Student: The target is a Uma2 family endonuclease from the Terrabacteria group, possibly just one domain of it, and the binder is a nanobody.

Target sequence: MAETSTVTTAEDLLRLPDDGKRRELVRGELREMVPAGARHGSVVMALAAPLSQHARTSRLGIVLAAKTGFRLSRNPDTVRAPDVSFVARERVPVGGPPDGYWDLAPDLAVEVVSPNDAAAEVQAKVQMWLEAGSRLVWVVYPATRSVVVHRSLKDISTLTAADVLDGGEVVPGFELCVAEAFE

Starting nanobody: QVQLVESGGGLAQAGGSLRLSCAASGRIDSTYFMAWFRQPPGKEREFVAAGSWSGAFTYYADSVKGRFTISRDNAKNTVYLQMNSLKPEDTAVYYCAAFRGGVSEESADFDYWGQGTQVTVSS

Predicted complex (target, then binder):
Amino acid sequence: MAETSTVTTAEDLLRLPDDGKRRELVRGELREMVPAGARHGSVVMALAAPLSQHARTSRLGIVLAAKTGFRLSRNPDTVRAPDVSFVARERVPVGGPPDGYWDLAPDLAVEVVSPNDAAAEVQAKVQMWLEAGSRLVWVVYPATRSVVVHRSLKDISTLTAADVLDGGEVVPGFELCVAEAFE
Amino acid sequence: QVQLVESGGGLAQAGGSLRLSCAASGRIDSTYFMAWFRQPPGKEREFVAAGSWSGAFTYYADSVKGRFTISRDNAKNTVYLQMNSLKPEDTAVYYCAAFRGGVSEESADFDYWGQGTQVTVSS
Repeated sequence: MAETSTVTTAEDLLRLPDDGKRRELVRGELREMVPAGARHGSVVMALAAPLSQHARTSRLGIVLAAKTGFRLSRNPDTVRAPDVSFVARERVPVGGPPDGYWDLAPDLAVEVVSPNDAAAEVQAKVQMWLEAGSRLVWVVYPATRSVVVHRSLKDISTLTAADVLDGGEVVPGFELCVAEAFE
Repeated sequence: QVQLVESGGGLAQAGGSLRLSCAASGRIDSTYFMAWFRQPPGKEREFVAAGSWSGAFTYYADSVKGRFTISRDNAKNTVYLQMNSLKPEDTAVYYCAAFRGGVSEESADFDYWGQGTQVTVSS
């Protein structure tokens, strides 16, 4: 049996042809995904836009959109791309974010669940972000119009459409009615 | 401010083992990566190993992979470097470092450094 591709590093991943597929690395193993659906994109923007406006206005840091890659480990490489992310200002270099993938875990990672996502994979992503150093993870469930807030492996809150999503200490002063993410 | 204090260095024979410790204090949290660097005699400081706060993400220089293991005790805010199968080439001053930026092998990226601990490996 012939050896498969040697795409195992972030640099290898960046060199792949732009064929429209989303790609990640998990401990050197390439993962490919199809484009997200329109409802997923709408929910992503309903979260990212107000989050970005607040972060800019309050000079808290940088909000990054879907498919921004973060390198969480090397040799073997792990590169993951959350739907929305926030990196606190003190972690942003003077010249701004790097041109390529960012070699850090974001302070906030947001994952919007698609109909095809397996529950075990969503949970694995949450654990991965927290273990890599994220301080806050939001898992957004369009099907149930809910958000699960993970502040740690043991500090978890479920918010429904009637609740307010807030940034806590990670994105101070940010608030969004959960229902608004699903309009 | 983060303060780092290394310990556990000393003399070892080739093939032997040593365990280095780095106690961290101050304003340190889960966003920090902890690393070990070393400076061999007459050479530039070089990367050895790094790990995330949780210990779930680790990485190593090729020269030590399979022989050295980085680990962490978060209750003590302490990171360890278990060094097995030591070689005379491992002789160096070993430094603990911390970086609130993530994955890096570049010493210039690290904001906090310990004072170093000497490791000497004799044949």

How does the starting design sit?

Tutor: It has no reliable placement on the target. Every structure and binding outcome here is computed rather than measured. Residues are numbered sequentially along each chain, not by an antibody scheme.

Student: What does the nanobody swap Phe57→Ser in CDR2 do?

Tutor: It is predicted to bind more weakly than the start. An aromatic ring gives way to a small polar group, but neither version docks convincingly, so contacts cannot explain it.

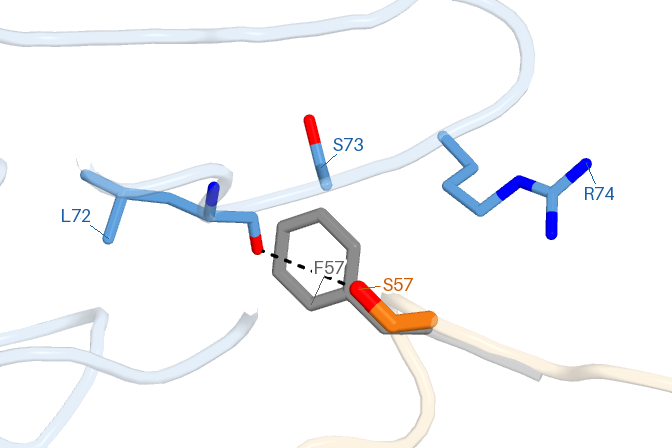
Phe57→Ser overlaid near target Leu72, Ser73 and Arg74, with the old side chain gray, the new one orange and target residues blue. Throughout, dashed lines are the polar contacts of just the one model drawn; the description keeps to bonds found in a majority of the models.

Student: And Thr31→Phe + Arg100→Leu, in CDR1 and CDR3?

Tutor: The predicted effect is negative. The pair adds hydrophobic bulk and removes a positive charge, but the placement stays uncertain and neither swap can be singled out.

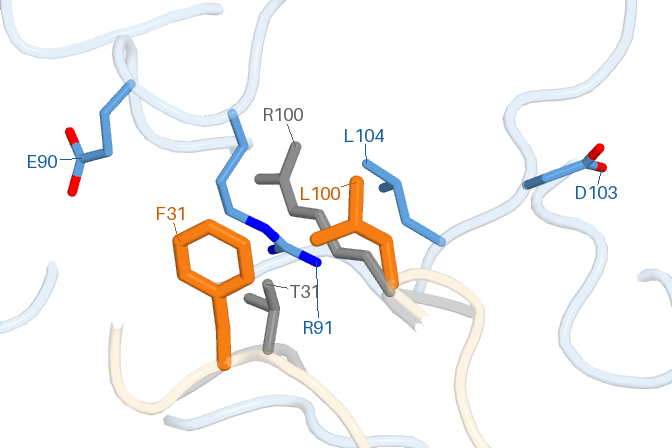
Thr31→Phe + Arg100→Leu, with target Glu90, Arg91, Asp103 and Leu104.

Student: How about Val103→Glu in CDR3?

Tutor: That is predicted to diminish binding. An acid replaces a hydrophobic side chain, again with no dependable contacts to interpret.

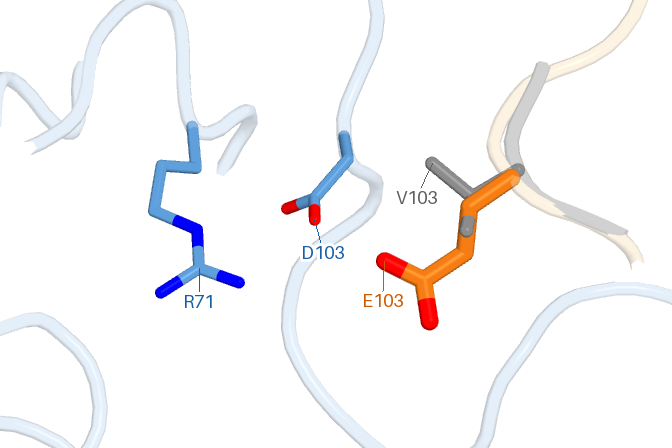
Val103→Glu, with target Arg71 and Asp103.

Student: What about Tyr59→Glu + Arg100→Glu?

Tutor: Together they are predicted to be harmful. CDR2 and CDR3 both become more negative, and the nanobody still finds no clear position. Either swap could be responsible.

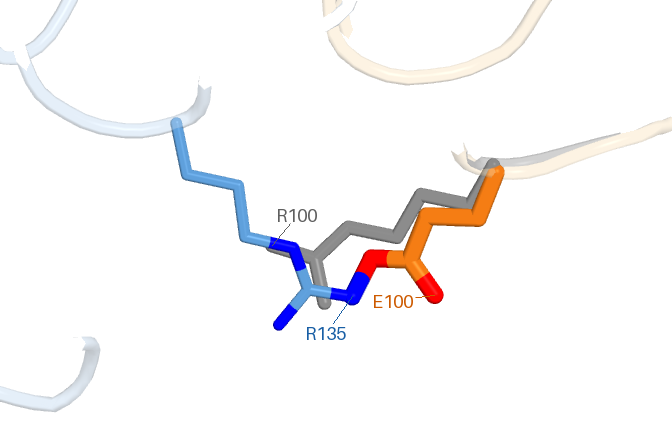
Arg100→Glu, with target Arg135.

Student: And Ser52→Leu in CDR2?

Tutor: It is predicted to destabilize the complex. Leucine is larger and lacks the hydroxyl, but without a settled pose the cause is unclear. The start remains the current lead.

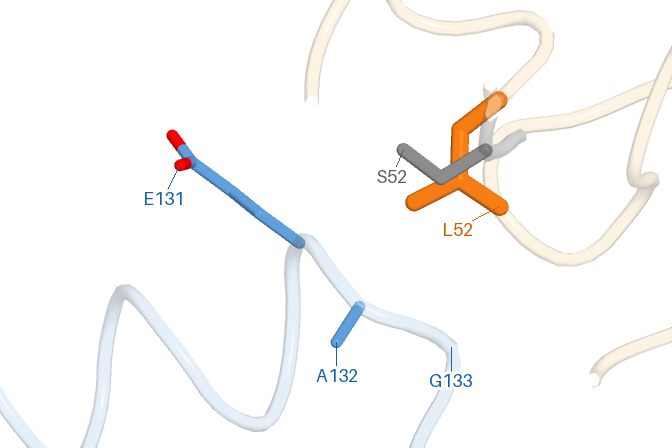
Ser52→Leu, with target Glu131, Ala132 and Gly133.

Student: What happens with Phe33→His in CDR1?

Tutor: This design is predicted to bind far more tightly, and it becomes the current lead. The nanobody now has a credible pose, yet His33 only grazes target Ala132, too little to explain the gain. Perhaps the smaller, more polar ring lets the neighboring loops settle.

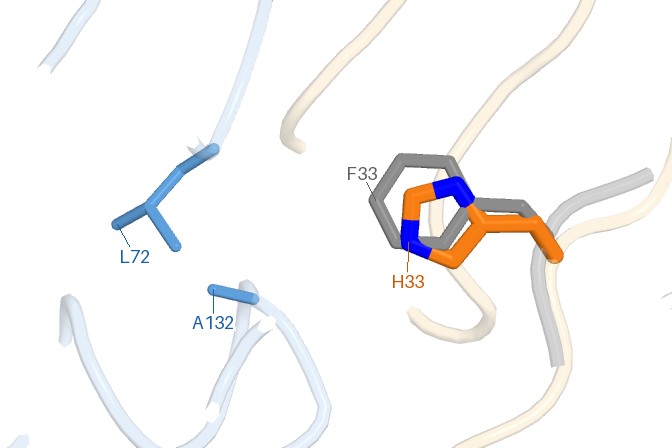
Phe33→His, with target Leu72 and Ala132.

Student: On that lead, what does Gly101→Asp in CDR3 do?

Tutor: The predicted effect is strongly negative. Gly101 lightly brushes target Arg91, Asp103 and Leu104, and with aspartate the pose becomes unreliable. The loop may need glycine's small size or flexibility, and an acid may be unwelcome near the target's Asp103.

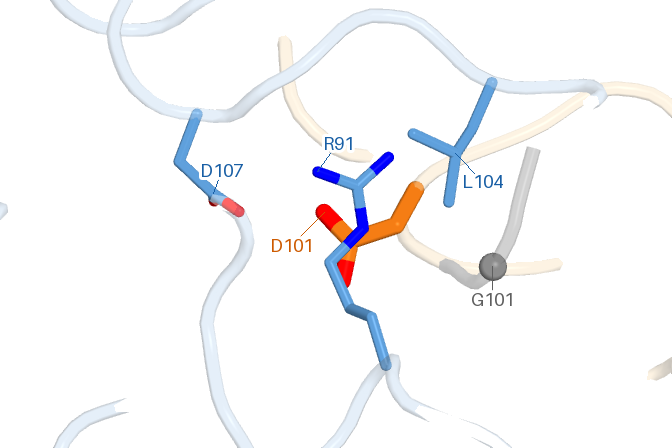
Gly101→Asp, with target Arg91, Leu104 and Asp107.

Student: And Val103→Arg?

Tutor: It is predicted to bind far more weakly. The nanobody's Val103 rests against target Leu72, Arg74 and Asp103, and forms a backbone-to-backbone hydrogen bond with that aspartate. With arginine, no clear pose survives. Since glutamate also fares poorly here, this spot probably prefers an uncharged side chain.

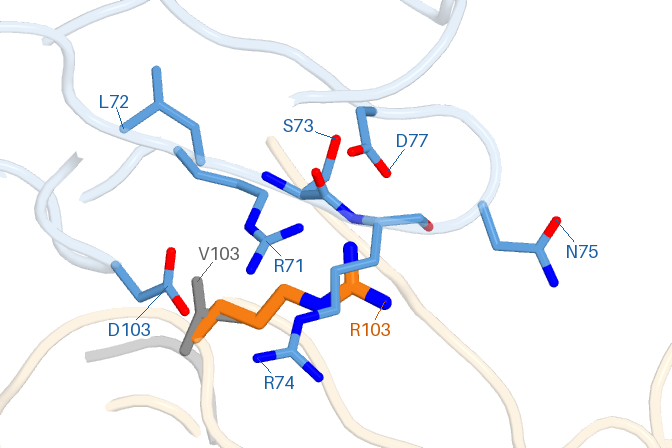
Val103→Arg, with target Arg71, Leu72, Ser73, Arg74, Asn75, Asp77 and Asp103.

Student: How does Phe57→Gln fare?

Tutor: It is predicted to be very harmful. Phe57 lies against target Leu72, Ser73, Met128, Glu131 and Ala132, whereas the glutamine design has no trustworthy placement. A polar amide, like serine earlier, is probably a poor substitute for a ring on this partly hydrophobic patch.

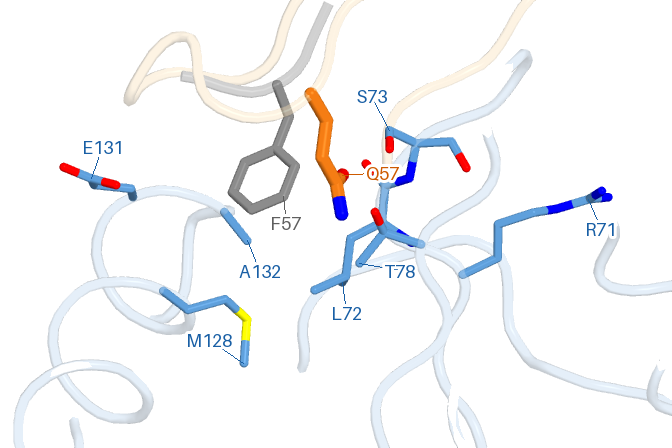
Phe57→Gln, with target Arg71, Leu72, Ser73, Thr78, Met128, Glu131 and Ala132.

Student: What about Val103→Met?

Tutor: That is predicted to boost binding, so it joins His33 in the current lead. Methionine keeps valine's contacts, including the backbone hydrogen bond, and also reaches target Arg71 and Ser73. Its longer, flexible, uncharged chain seems to follow this loop better. The gain comes even though nanobody Tyr59 loses contact with target Arg74, and nanobody Lys65 loses its packing and hydrogen bond with target Asn75.

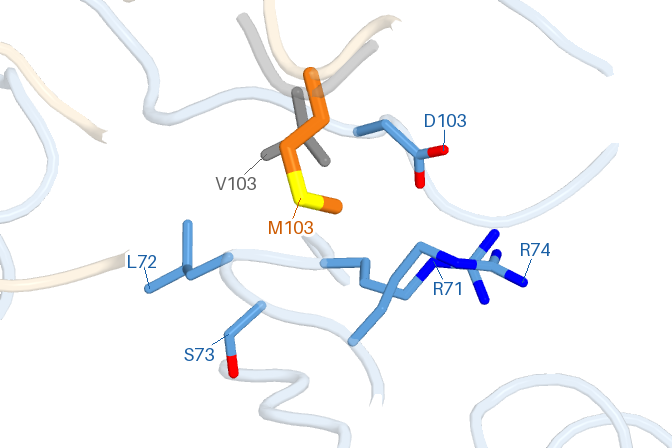
Val103→Met, with target Arg71, Leu72, Ser73, Arg74 and Asp103.

Student: And Phe57→Trp?

Tutor: It is predicted to destabilize the complex severely. In the current lead, Phe57 nestles against target Leu72, Glu131 and Ala132, and with tryptophan the docking becomes uncertain. The double ring may be too large. Taken with serine and glutamine, this suggests that both shape and hydrophobicity matter.

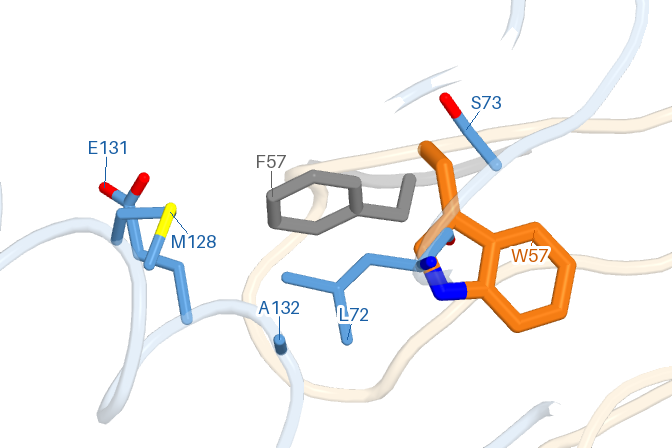
Phe57→Trp, with target Leu72, Ser73, Met128, Glu131 and Ala132.

Student: What does Asp29→Asn in CDR1 do?

Tutor: The predicted effect is negative. Both side chains just skim target Arg135, so the contacts show no difference. Removing a negative charge near that arginine may cost some electrostatic attraction.

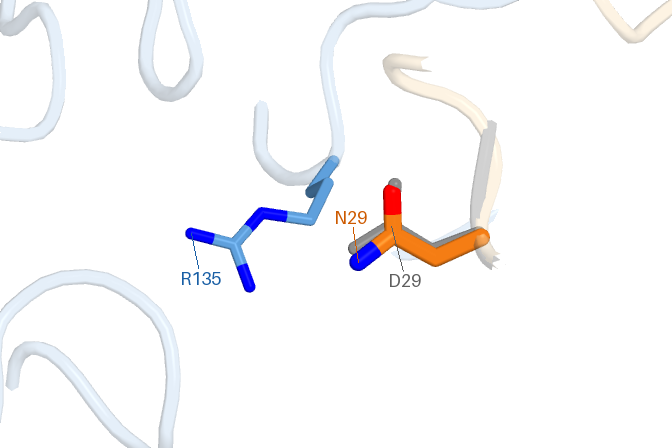
Asp29→Asn, with target Arg135.

Student: How about Thr31→Tyr?

Tutor: It is predicted to diminish binding sharply. Thr31 sits against target Arg91 and Arg135, and the tyrosine design has no firm pose. A large ring may not fit there. That agrees with the earlier Phe31 design, although it carried a second swap.

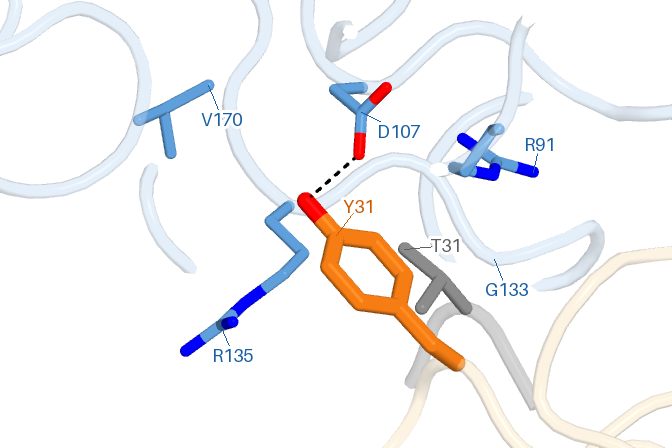
Thr31→Tyr, with target Arg91, Asp107, Gly133, Arg135 and Val170.

Student: And Ser30→Thr + Ser52→Val?

Tutor: The pair is predicted to be helpful, and both enter the current lead. Like the serine before it, Thr30 touches target Gly133 and hydrogen-bonds to its backbone. Val52 stays against target Ala132 but gives up serine's hydrogen bond to the backbone of target Glu131. Small branched side chains may fill the space more snugly, while the longer leucine at 52 might overfill it. Neither swap appears alone, so the credit cannot be divided.

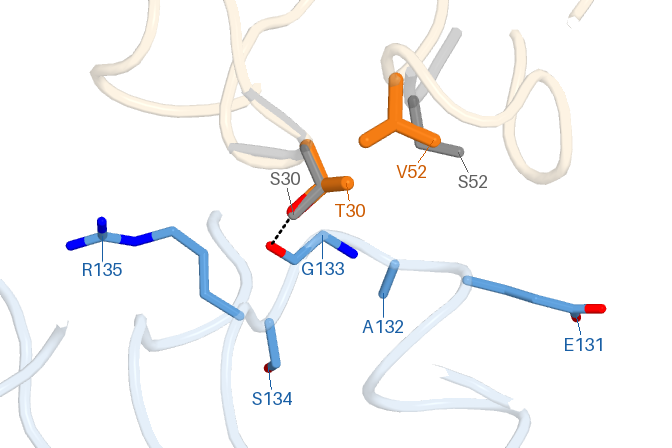
Ser30→Thr + Ser52→Val, with target Glu131, Ala132, Gly133, Ser134 and Arg135.

Student: What happens with Met103→Phe?

Tutor: It is predicted to bind much more weakly. Met103 lies along target Arg71 through Arg74 and bonds to the backbone of target Asp103, while phenylalanine leaves the placement in doubt. Being uncharged seems insufficient here: a broad, rigid ring may not fit where valine and methionine do.

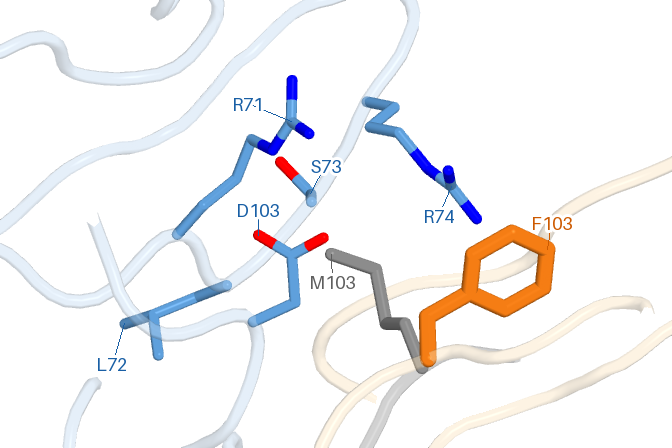
Met103→Phe, with target Arg71, Leu72, Ser73, Arg74 and Asp103.

Student: Which design is best overall?

Tutor: The one carrying Ser30→Thr + Phe33→His + Ser52→Val + Val103→Met. It is predicted to bind far more tightly than the start, with a well-defined modelled interface.

Final nanobody: QVQLVESGGGLAQAGGSLRLSCAASGRIDTTYHMAWFRQPPGKEREFVAAGVWSGAFTYYADSVKGRFTISRDNAKNTVYLQMNSLKPEDTAVYYCAAFRGGMSEESADFDYWGQGTQVTVSS

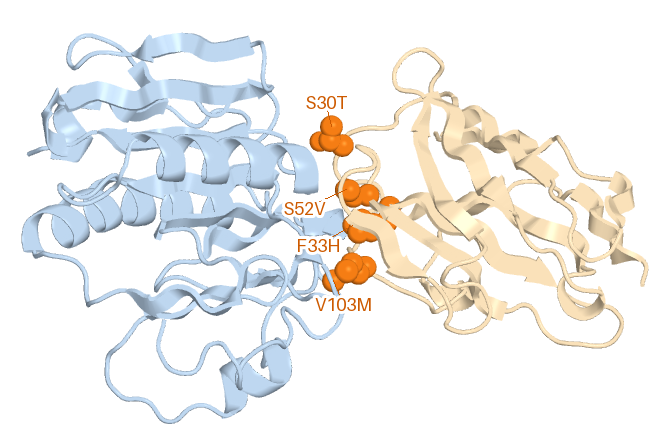
The whole final complex, with the target pale blue, the nanobody pale orange and side chains that differ from the start as orange spheres.

Student: So what does this target want from a binder?

Tutor: In CDR1, the predictions favor an acid at 29 near target Arg135, a small hydroxyl side chain at 30 for the backbone of target Gly133, and compact threonine at 31. Histidine is favored over phenylalanine at 33, though it contributes little direct contact.

In CDR2, they favor Phe57 against target Leu72, Ser73, Glu131 and Ala132, and a small residue at 52, with valine supported only alongside Thr30. Nanobody Ser54 and Ala56 also lie against target Glu131, with Ser54 hydrogen-bonding to its backbone.

In CDR3, they favor glycine at 101 and flexible, uncharged methionine at 103. Nanobody Arg100 forms salt bridges with target Glu90 and Asp107, despite the nearby positive charges of target Arg91 and Arg135, and nanobody Glu105 pairs with target Arg74. Neither is changed alone, so their value is inferred from the model.

The predictions argue against aromatic bulk at 31, leucine at 52, polar or oversized replacements at 57, aspartate at 101, and a charge or a rigid ring at 103.